# Designing a minibinder for TssJ

A surface that mixes aromatic rings, charged side chains and exposed backbone poses a chemical problem: a binder must cover the greasy parts while replacing the hydrogen bonds that the polar parts make with water. The site studied here, on the type VI secretion system lipoprotein TssJ from Paenalcaligenes, is such a surface. All structures and binding effects below come from computation, and none from experiment.

Target sequence: MKNTAKSRRYVLALFLSASAYCLSGCAATENQLAIPYAIQLVGTADQNLTQQNQAAPLQITVFQLRAADRFEAADYFGLVQQPQQVLGDQLLGHEAVVVEPEQKQWVSSSGDVNARYVGVVAGYRDLNQSQWRLVMPLPEAKKTNIYKFWQFSPKQAEVRVVLTRQGLQLDSSF

Starting binder, 72 residues: DEERLRRLRREFERLFPRYRRLYQRRRRAEAEADEGSEDDRAEIEDLKRRLQVLYGRLYDIMLAIQALEAQQ

In silico complex, binder last:
């Protein structure tokens, strides 16, 4: 009997190793550094209410973007079901997490040198809550490429996003 | 449960293009709306109501698919 689980482990391990290796080394020759970021997702007691007024989990998808115009034009299902088709070359990466009511969760990334925006999409059951999508420009890279053997890391960009009854809200006092 | 999953996927694929077209129609109506026009406001509100119905159906289908796939 052939064991497909072993084959998947080898392929997965090779891809993960290659990605980590390339990411740590390849950016050294560019004039810019990737912008690391961390988003704190803050669930609330009244997020994503059901018809019985019970809070429900929210699927949150975070997008790394070269540009935001396609992200802002797209519908929810296009973004979460077909992100590559909808966003094309503007999509640099994406990650989904589920946030329970009153749960806090961090989503972070070492960044991408081409990223200019972070998009956040929430799977609210009620579409009329209007704030199911946010886009946030990343801070500018502080690094120059004139020092090929030294690169200055920018500070991590941090933001708090509260999953309110009315949708995603930035907490600017964070 | 494999047949139920196939029916749900087909239903999603049937409804999704309708939802997407209606979504883009709502966005166009909002972009082209005349200030103060009651007819334009009424059209946008009707589109939002119709979108909510389709969105809710697609959302429930998506959750059902995810639940069945998690049982695999």

The binder lays two helices across the site. On one side are the target's Ala73 to Gln81, a largely helical stretch that includes Asp75 and Phe77; on the other is its loop from Gly123 to Asn128. Each design is made from the best one so far, called the template, and compared with it.

## Helix 2 and the target's Arg125 loop

What does p.Tyr59Trp do in the binder's second helix?

Result: The design is predicted to bind far more weakly, and the template stays. Tyr59 hydrogen-bonds to the backbone of the target's Gly123 and rests against Gly123 and Arg125. Tryptophan is bulkier and has no hydroxyl, so it probably cannot reproduce this fit. The new complex cannot be modelled reliably, which leaves that explanation an inference.

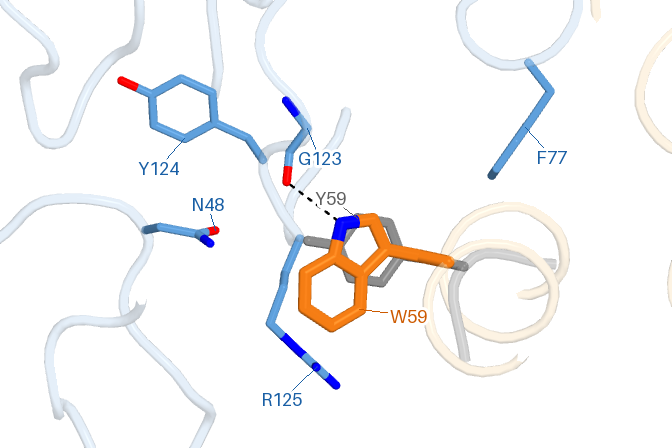
The p.Tyr59Trp change near the target's Gly123, Tyr124 and Arg125, with the old side chain gray, the new one orange and target residues blue. Throughout, dashed lines are the polar contacts of just the one model drawn; a bond that most other predictions lack is treated as absent in the text.

How does p.Gln52Ile/p.Tyr59Arg, also in helix 2, compare?

Result: It ranks far lower and is dropped. Binder Gln52 hydrogen-bonds to the target backbone at Arg125, Leu127 and Asn128, which isoleucine's side chain cannot do. Arg59 would put a positive charge beside the target's Arg125. Either could be costly, but the changes come together and the binder's placement is uncertain.

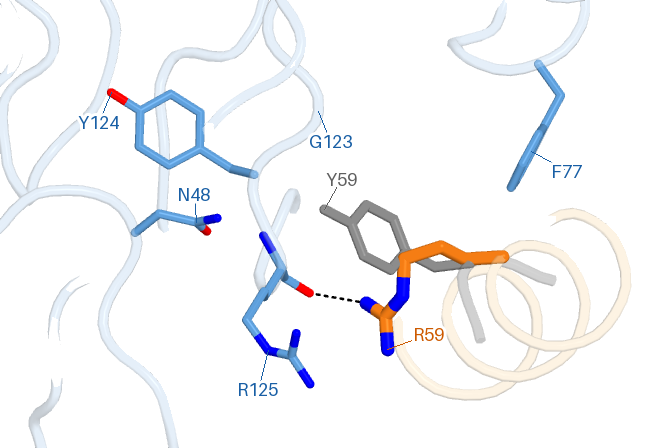
The p.Tyr59Arg change near the target's Gly123 and Arg125.

## The surface around the target's Phe77

What happens with p.Tyr19Arg in helix 1?

Result: A large predicted loss leaves the template in place. Binder Tyr19 lies against the target's Asp75 and Phe77. Arginine could in principle pair with the aspartate, but no dependable binding arrangement emerges. A broad, flat ring seems to suit this spot better than a flexible charged chain.

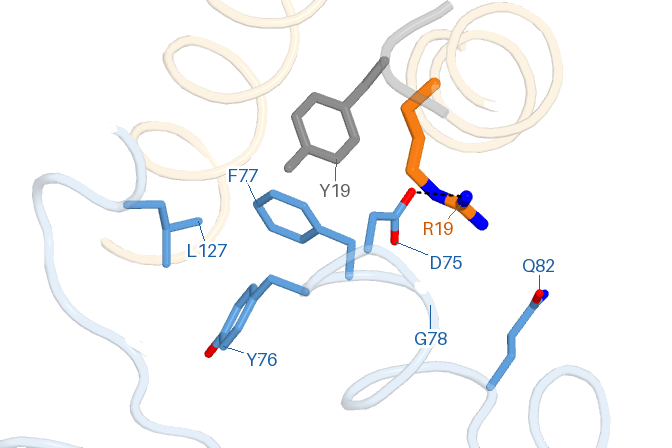
The p.Tyr19Arg change near the target's Asp75 and Phe77.

How does p.Phe12Asn, earlier in the same helix, fare?

Result: The design is predicted to bind more weakly and is set aside. Binder Phe12 touches the target's Phe77 and Gln81, whereas Asn12 keeps no consistent contact. The small polar amide probably leaves bare some surface that the ring covered.

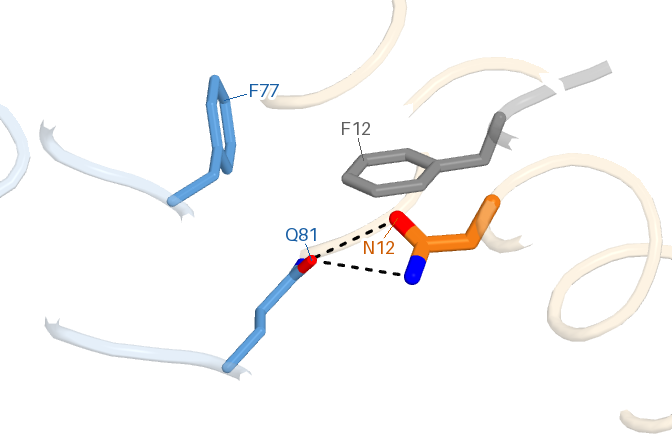
The p.Phe12Asn change beside the target's Phe77 and Gln81.

What comes of p.Gln24Tyr/p.Gly56Asp, one change in each helix?

Result: The pair ranks higher and becomes the template. Binder Gln24 only grazes the target's Ala73, and Tyr24 extends that light touch to Ala74 and Asp75. Gly56 has no lasting target contact, while Asp56 forms a salt bridge with the target's Arg125. Replacing glycine may also steady the helix. These are plausible contributions, but neither change is tested alone.

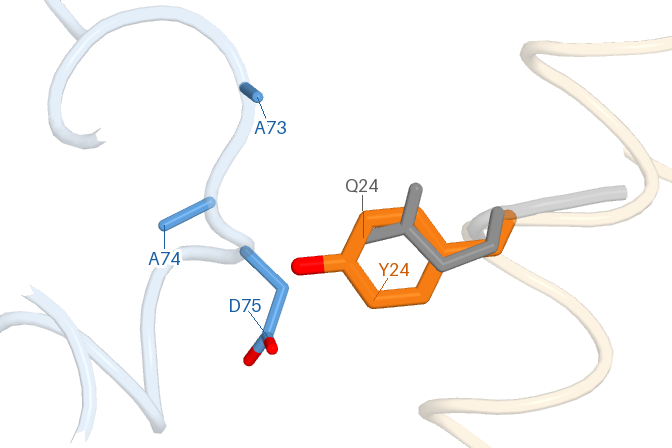
The p.Gln24Tyr change near the target's Ala73, Ala74 and Asp75.

What is the effect of p.Met62Phe in helix 2?

Result: Predicted binding is far weaker, so Met62 stays. The methionine lies against the target's Tyr76 and Phe77. Phe62 touches Phe77 and Gln81 instead, and binder Phe12 also picks up contact with Gln81. A rigid benzene ring may fit poorly here, though the contacts do not explain so large a loss.

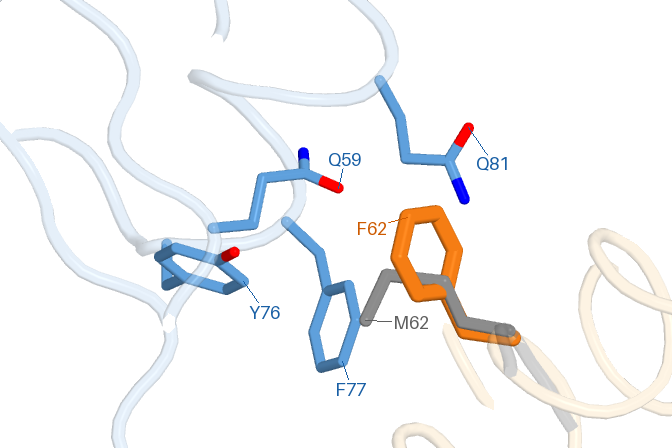
The p.Met62Phe change among the target's Tyr76, Phe77 and Gln81.

## Helix 1 and the target's Asp75

How does the binder respond to p.Tyr23Glu?

Result: It ranks far lower, and the change is discarded. Binder Tyr23 hydrogen-bonds to the backbone of the target's Ala73 and Ala74 and covers both, along with Asp75. Glutamate removes the ring and would bring a negative charge near Asp75. Both effects may matter, although the altered binder has no trustworthy modelled position.

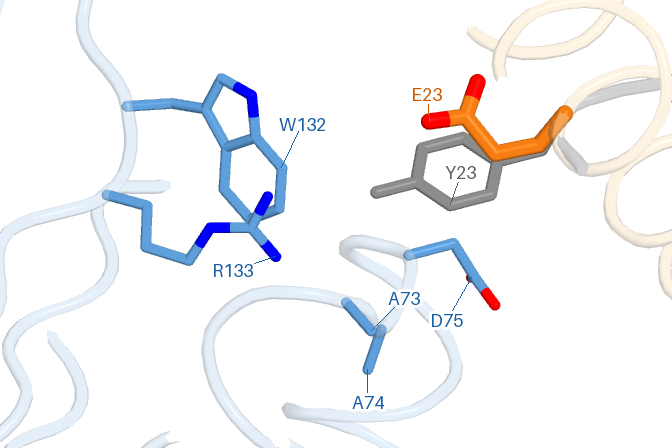
The p.Tyr23Glu variant laid onto the earlier design's pose, near the target's Ala73, Ala74, Asp75 and Arg133.

What follows from p.Phe16Tyr?

Result: This design is predicted to bind far more tightly and becomes the template. Binder Phe16 touches only the target's Phe77. Tyr16 keeps that contact, also lies against Asp75, and hydrogen-bonds to Asp75 and the backbone of Gly78. Binder Phe12 gains contact with Gln81 as well. The only chemical difference is a hydroxyl, which appears to satisfy nearby polar groups while the ring goes on covering Phe77.

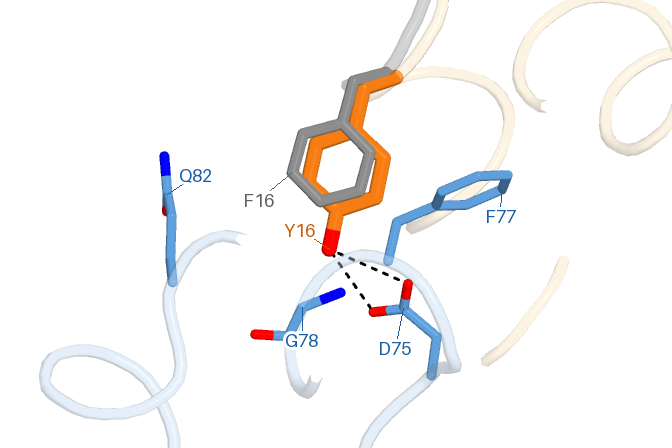
The p.Phe16Tyr change beside the target's Asp75, Phe77 and Gly78.

## The middle of the site and its rim

Where does p.Tyr55His/p.Asp56Tyr, in helix 2, rank?

Result: It ranks about level with the template, which is kept. Binder Tyr55 touches the target's Tyr76, Phe77 and Leu127 and hydrogen-bonds to the Tyr124 backbone. His55 loses Tyr76 and bonds to the Arg125 backbone instead. Asp56, which only brushes Arg125 in this template, gives way to a tyrosine that rests on Arg125 and hydrogen-bonds to the target's Asp126. Binder Tyr59 gains contact with Phe77, while Gln52 loses its bond to Asn128. Gains and losses may cancel.

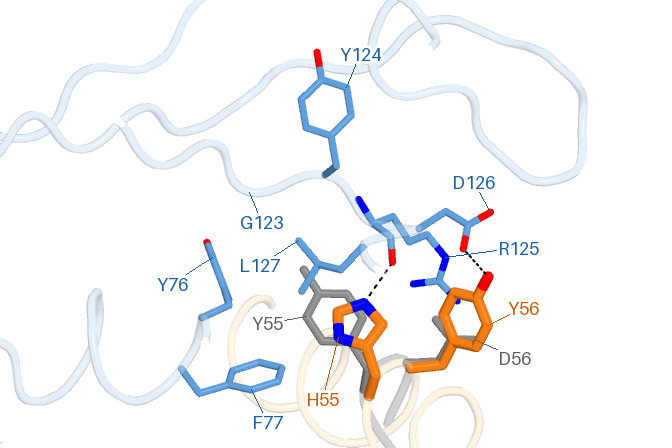
The p.Tyr55His/p.Asp56Tyr changes near the target's Tyr76, Phe77 and Tyr124 to Leu127.

What does p.Asp34Glu/p.Met62His bring?

Result: Predicted binding is about the same, and the template stays. Position 34, in the binder's loop, makes no regular target contact with either acid. His62 gives up the target's Tyr76, keeps Phe77 and hydrogen-bonds to Gln81. Binder Gln66 gains a bond to the target's Gln59, while Tyr55 loses Tyr76. Phe62 makes a similar shift toward Gln81 and fares much worse, so histidine's smaller size or hydrogen bonding may make the difference.

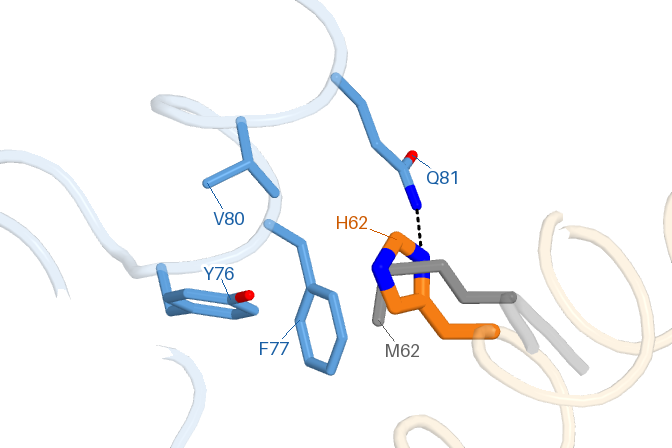
The p.Met62His change near the target's Tyr76, Phe77 and Gln81.

What about p.Tyr23Asn in helix 1?

Result: A predicted loss keeps Tyr23 in place. In this template the tyrosine hydrogen-bonds to the target's Arg133 as well as the Ala73 and Ala74 backbone. Asn23 merely skims Asp75, and binder Arg27 loses its bond to the target's Glu72 backbone. New contacts from binder Tyr59 to Tyr76 and Met62 to Gln81 evidently do not compensate. With both glutamate and asparagine ranking lower, tyrosine's reach and ring look important, beyond any question of charge.

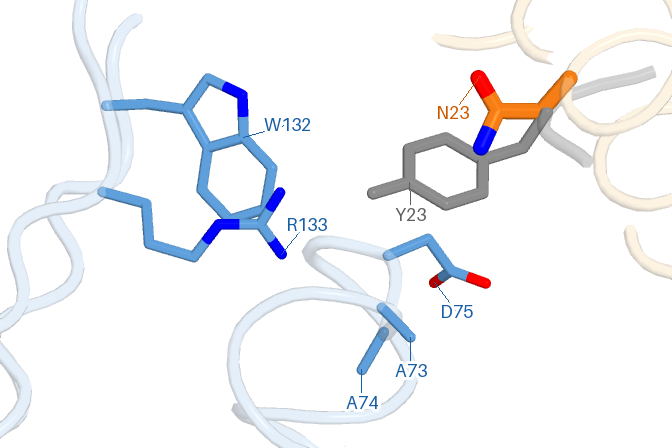
The p.Tyr23Asn change near the target's Ala73, Ala74, Asp75 and Arg133.

How does p.Tyr24Glu/p.Met62Lys, spanning both helices, perform?

Result: The ranking hardly moves, so neither change is adopted. Binder Glu24 retains only a faint touch on the target's Ala73, and Lys62 keeps Phe77 but loses Tyr76, perhaps using its hydrocarbon chain much as methionine does. Binder Gln52 gains contact with Asn128, while Tyr23 and Arg27 lose bonds to the target backbone. Arg27 also moves away from the like charge of the target's Arg133. Neither Tyr24 nor Met62 seems indispensable in this combination.

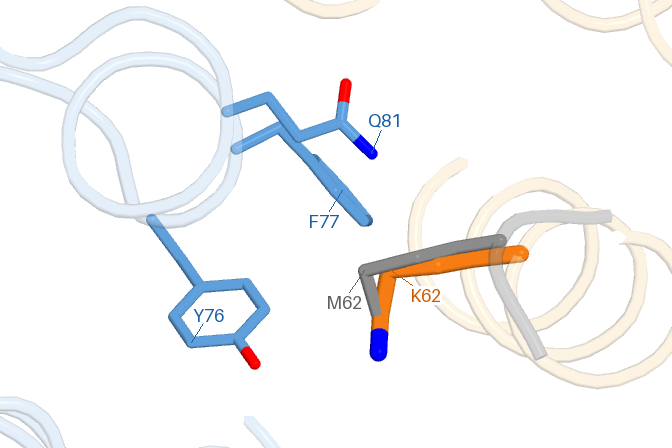
The p.Met62Lys change beside the target's Tyr76, Phe77 and Gln81.

What happens when p.Phe12His/p.Leu58Phe alters both helices?

Result: The design is predicted to bind far more weakly and is not kept. Binder His12 hydrogen-bonds to the target's Gln81 but no longer covers Phe77. Phe58 touches Phe77, as Leu58 does, with more bulk. Binder Met62 loses Phe77 and Tyr59 loses its Gly123 bond, although Gln52 and Tyr55 add contacts with the target loop. Disturbed packing around Phe77 is a likely cause, but neither change can be singled out.

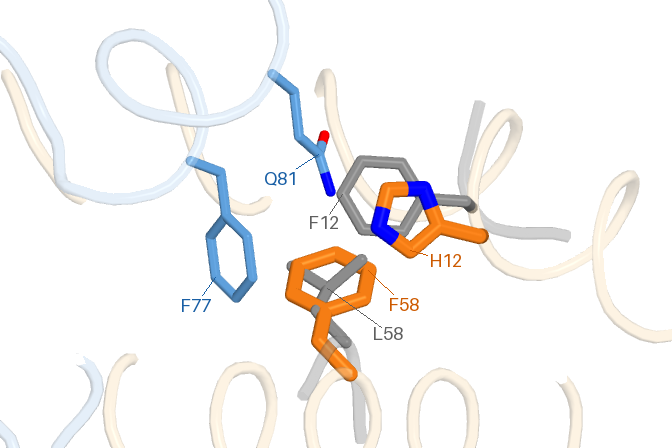
The p.Phe12His/p.Leu58Phe changes near the target's Phe77 and Gln81.

How does p.Tyr16His/p.Tyr59Asp turn out?

Result: It ranks lower, and both tyrosines stay. Binder His16 keeps the contacts with the target's Asp75 and Phe77 but lacks the Gly78 backbone bond. Asp59 loses Gly123 and Arg125 and only just reaches Phe77, while the salt bridge from binder Asp60 to Arg125 disappears. Contacts shift elsewhere too, including a new bond from binder Arg26 to the target's Asn128. The shorter side chains probably miss backbone groups that the tyrosines reach, though their separate costs are unknown.

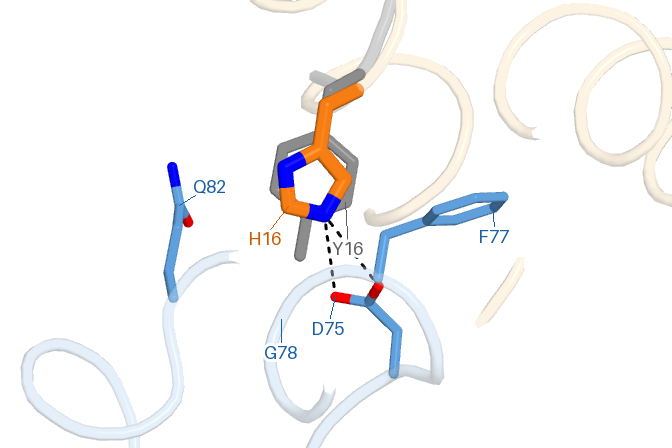
The p.Tyr16His change near the target's Asp75, Phe77 and Gly78, with the old binder laid onto the new pose.

## The binder's loop and the edges of the site

What does p.Glu35Pro do in the binder's loop?

Result: Predicted binding is essentially unchanged, and the template stays. Neither residue at position 35 settles against the target, though binder Gln52 gains contact with the target's Asn128. Proline restricts the backbone, which this loop apparently tolerates.

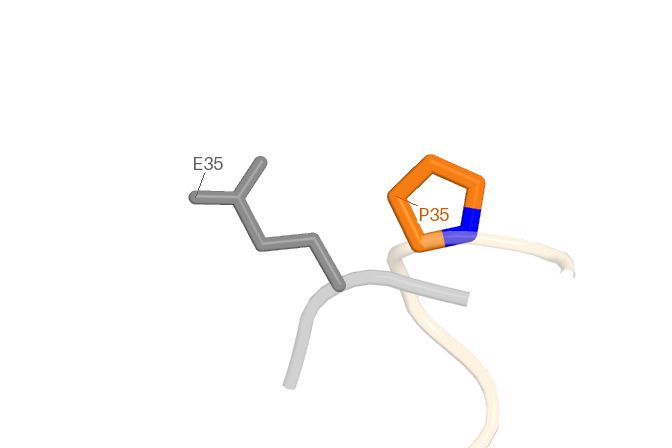
The p.Glu35Pro change, with no target residue close enough to be drawn.

How does p.Lys48Glu/p.Leu63Ile, in helix 2, compare?

Result: It ranks about the same and is not carried forward. Binder position 48 hydrogen-bonds to the target's Asn128 through its own backbone, which probably explains why the bond survives a charge reversal. Ile63 loses Leu63's marginal contact with the target's Arg125, and binder Tyr55 loses Tyr76, with little apparent cost.

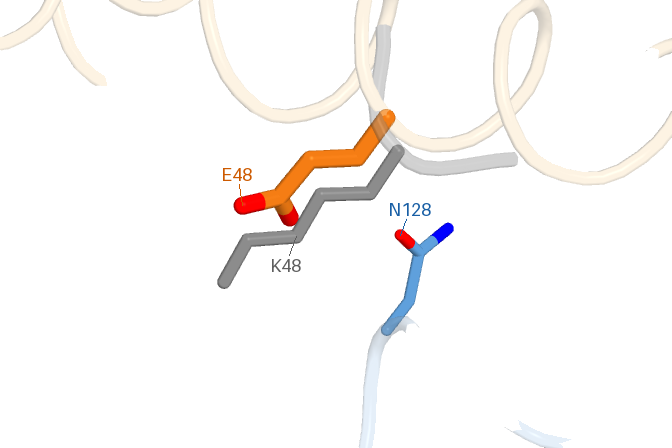
The p.Lys48Glu change near the target's Asn128.

## What the target wants

The best design overall carries p.Phe16Tyr/p.Gln24Tyr/p.Gly56Asp. It is predicted to bind far more tightly than the starting binder, and its interface is modelled with confidence.

Final sequence: DEERLRRLRREFERLYPRYRRLYYRRRRAEAEADEGSEDDRAEIEDLKRRLQVLYDRLYDIMLAIQALEAQQ

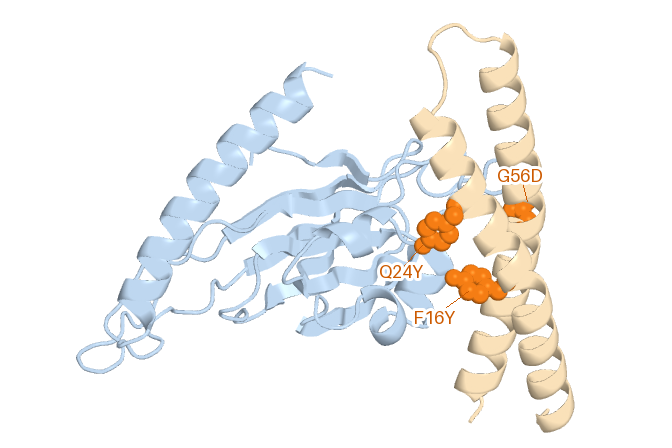
The whole final complex, with the target pale blue, the binder pale orange and the side chains that differ from the start as orange spheres.

The predictions favor a largely nonpolar cover for the target's Phe77, supplied by binder Phe12, Tyr16, Tyr19, Tyr55, Leu58 and Met62. They also favor tyrosine where a ring can lie on the surface while its hydroxyl reaches a polar partner: binder position 16 at the target's Asp75 and Gly78, position 23 at Ala73, Ala74 and Arg133, and position 59 at Gly123. Along the target loop, the favored design has binder Gln52 bonding to Asn128 and Asp60 pairing with Arg125, though neither is tested alone. Tyr24 and Asp56 help as a pair, but each can be replaced in a design of similar rank.

The predictions argue against small polar residues at binder positions 12 and 23, arginine at 19, tryptophan at 59 and phenylalanine at 62. Charged residues at 59 and phenylalanine at 58 are also suspect, although they appear only alongside other changes. Binder positions 34, 35, 48 and 63 tolerate the changes tried, with no predicted gain.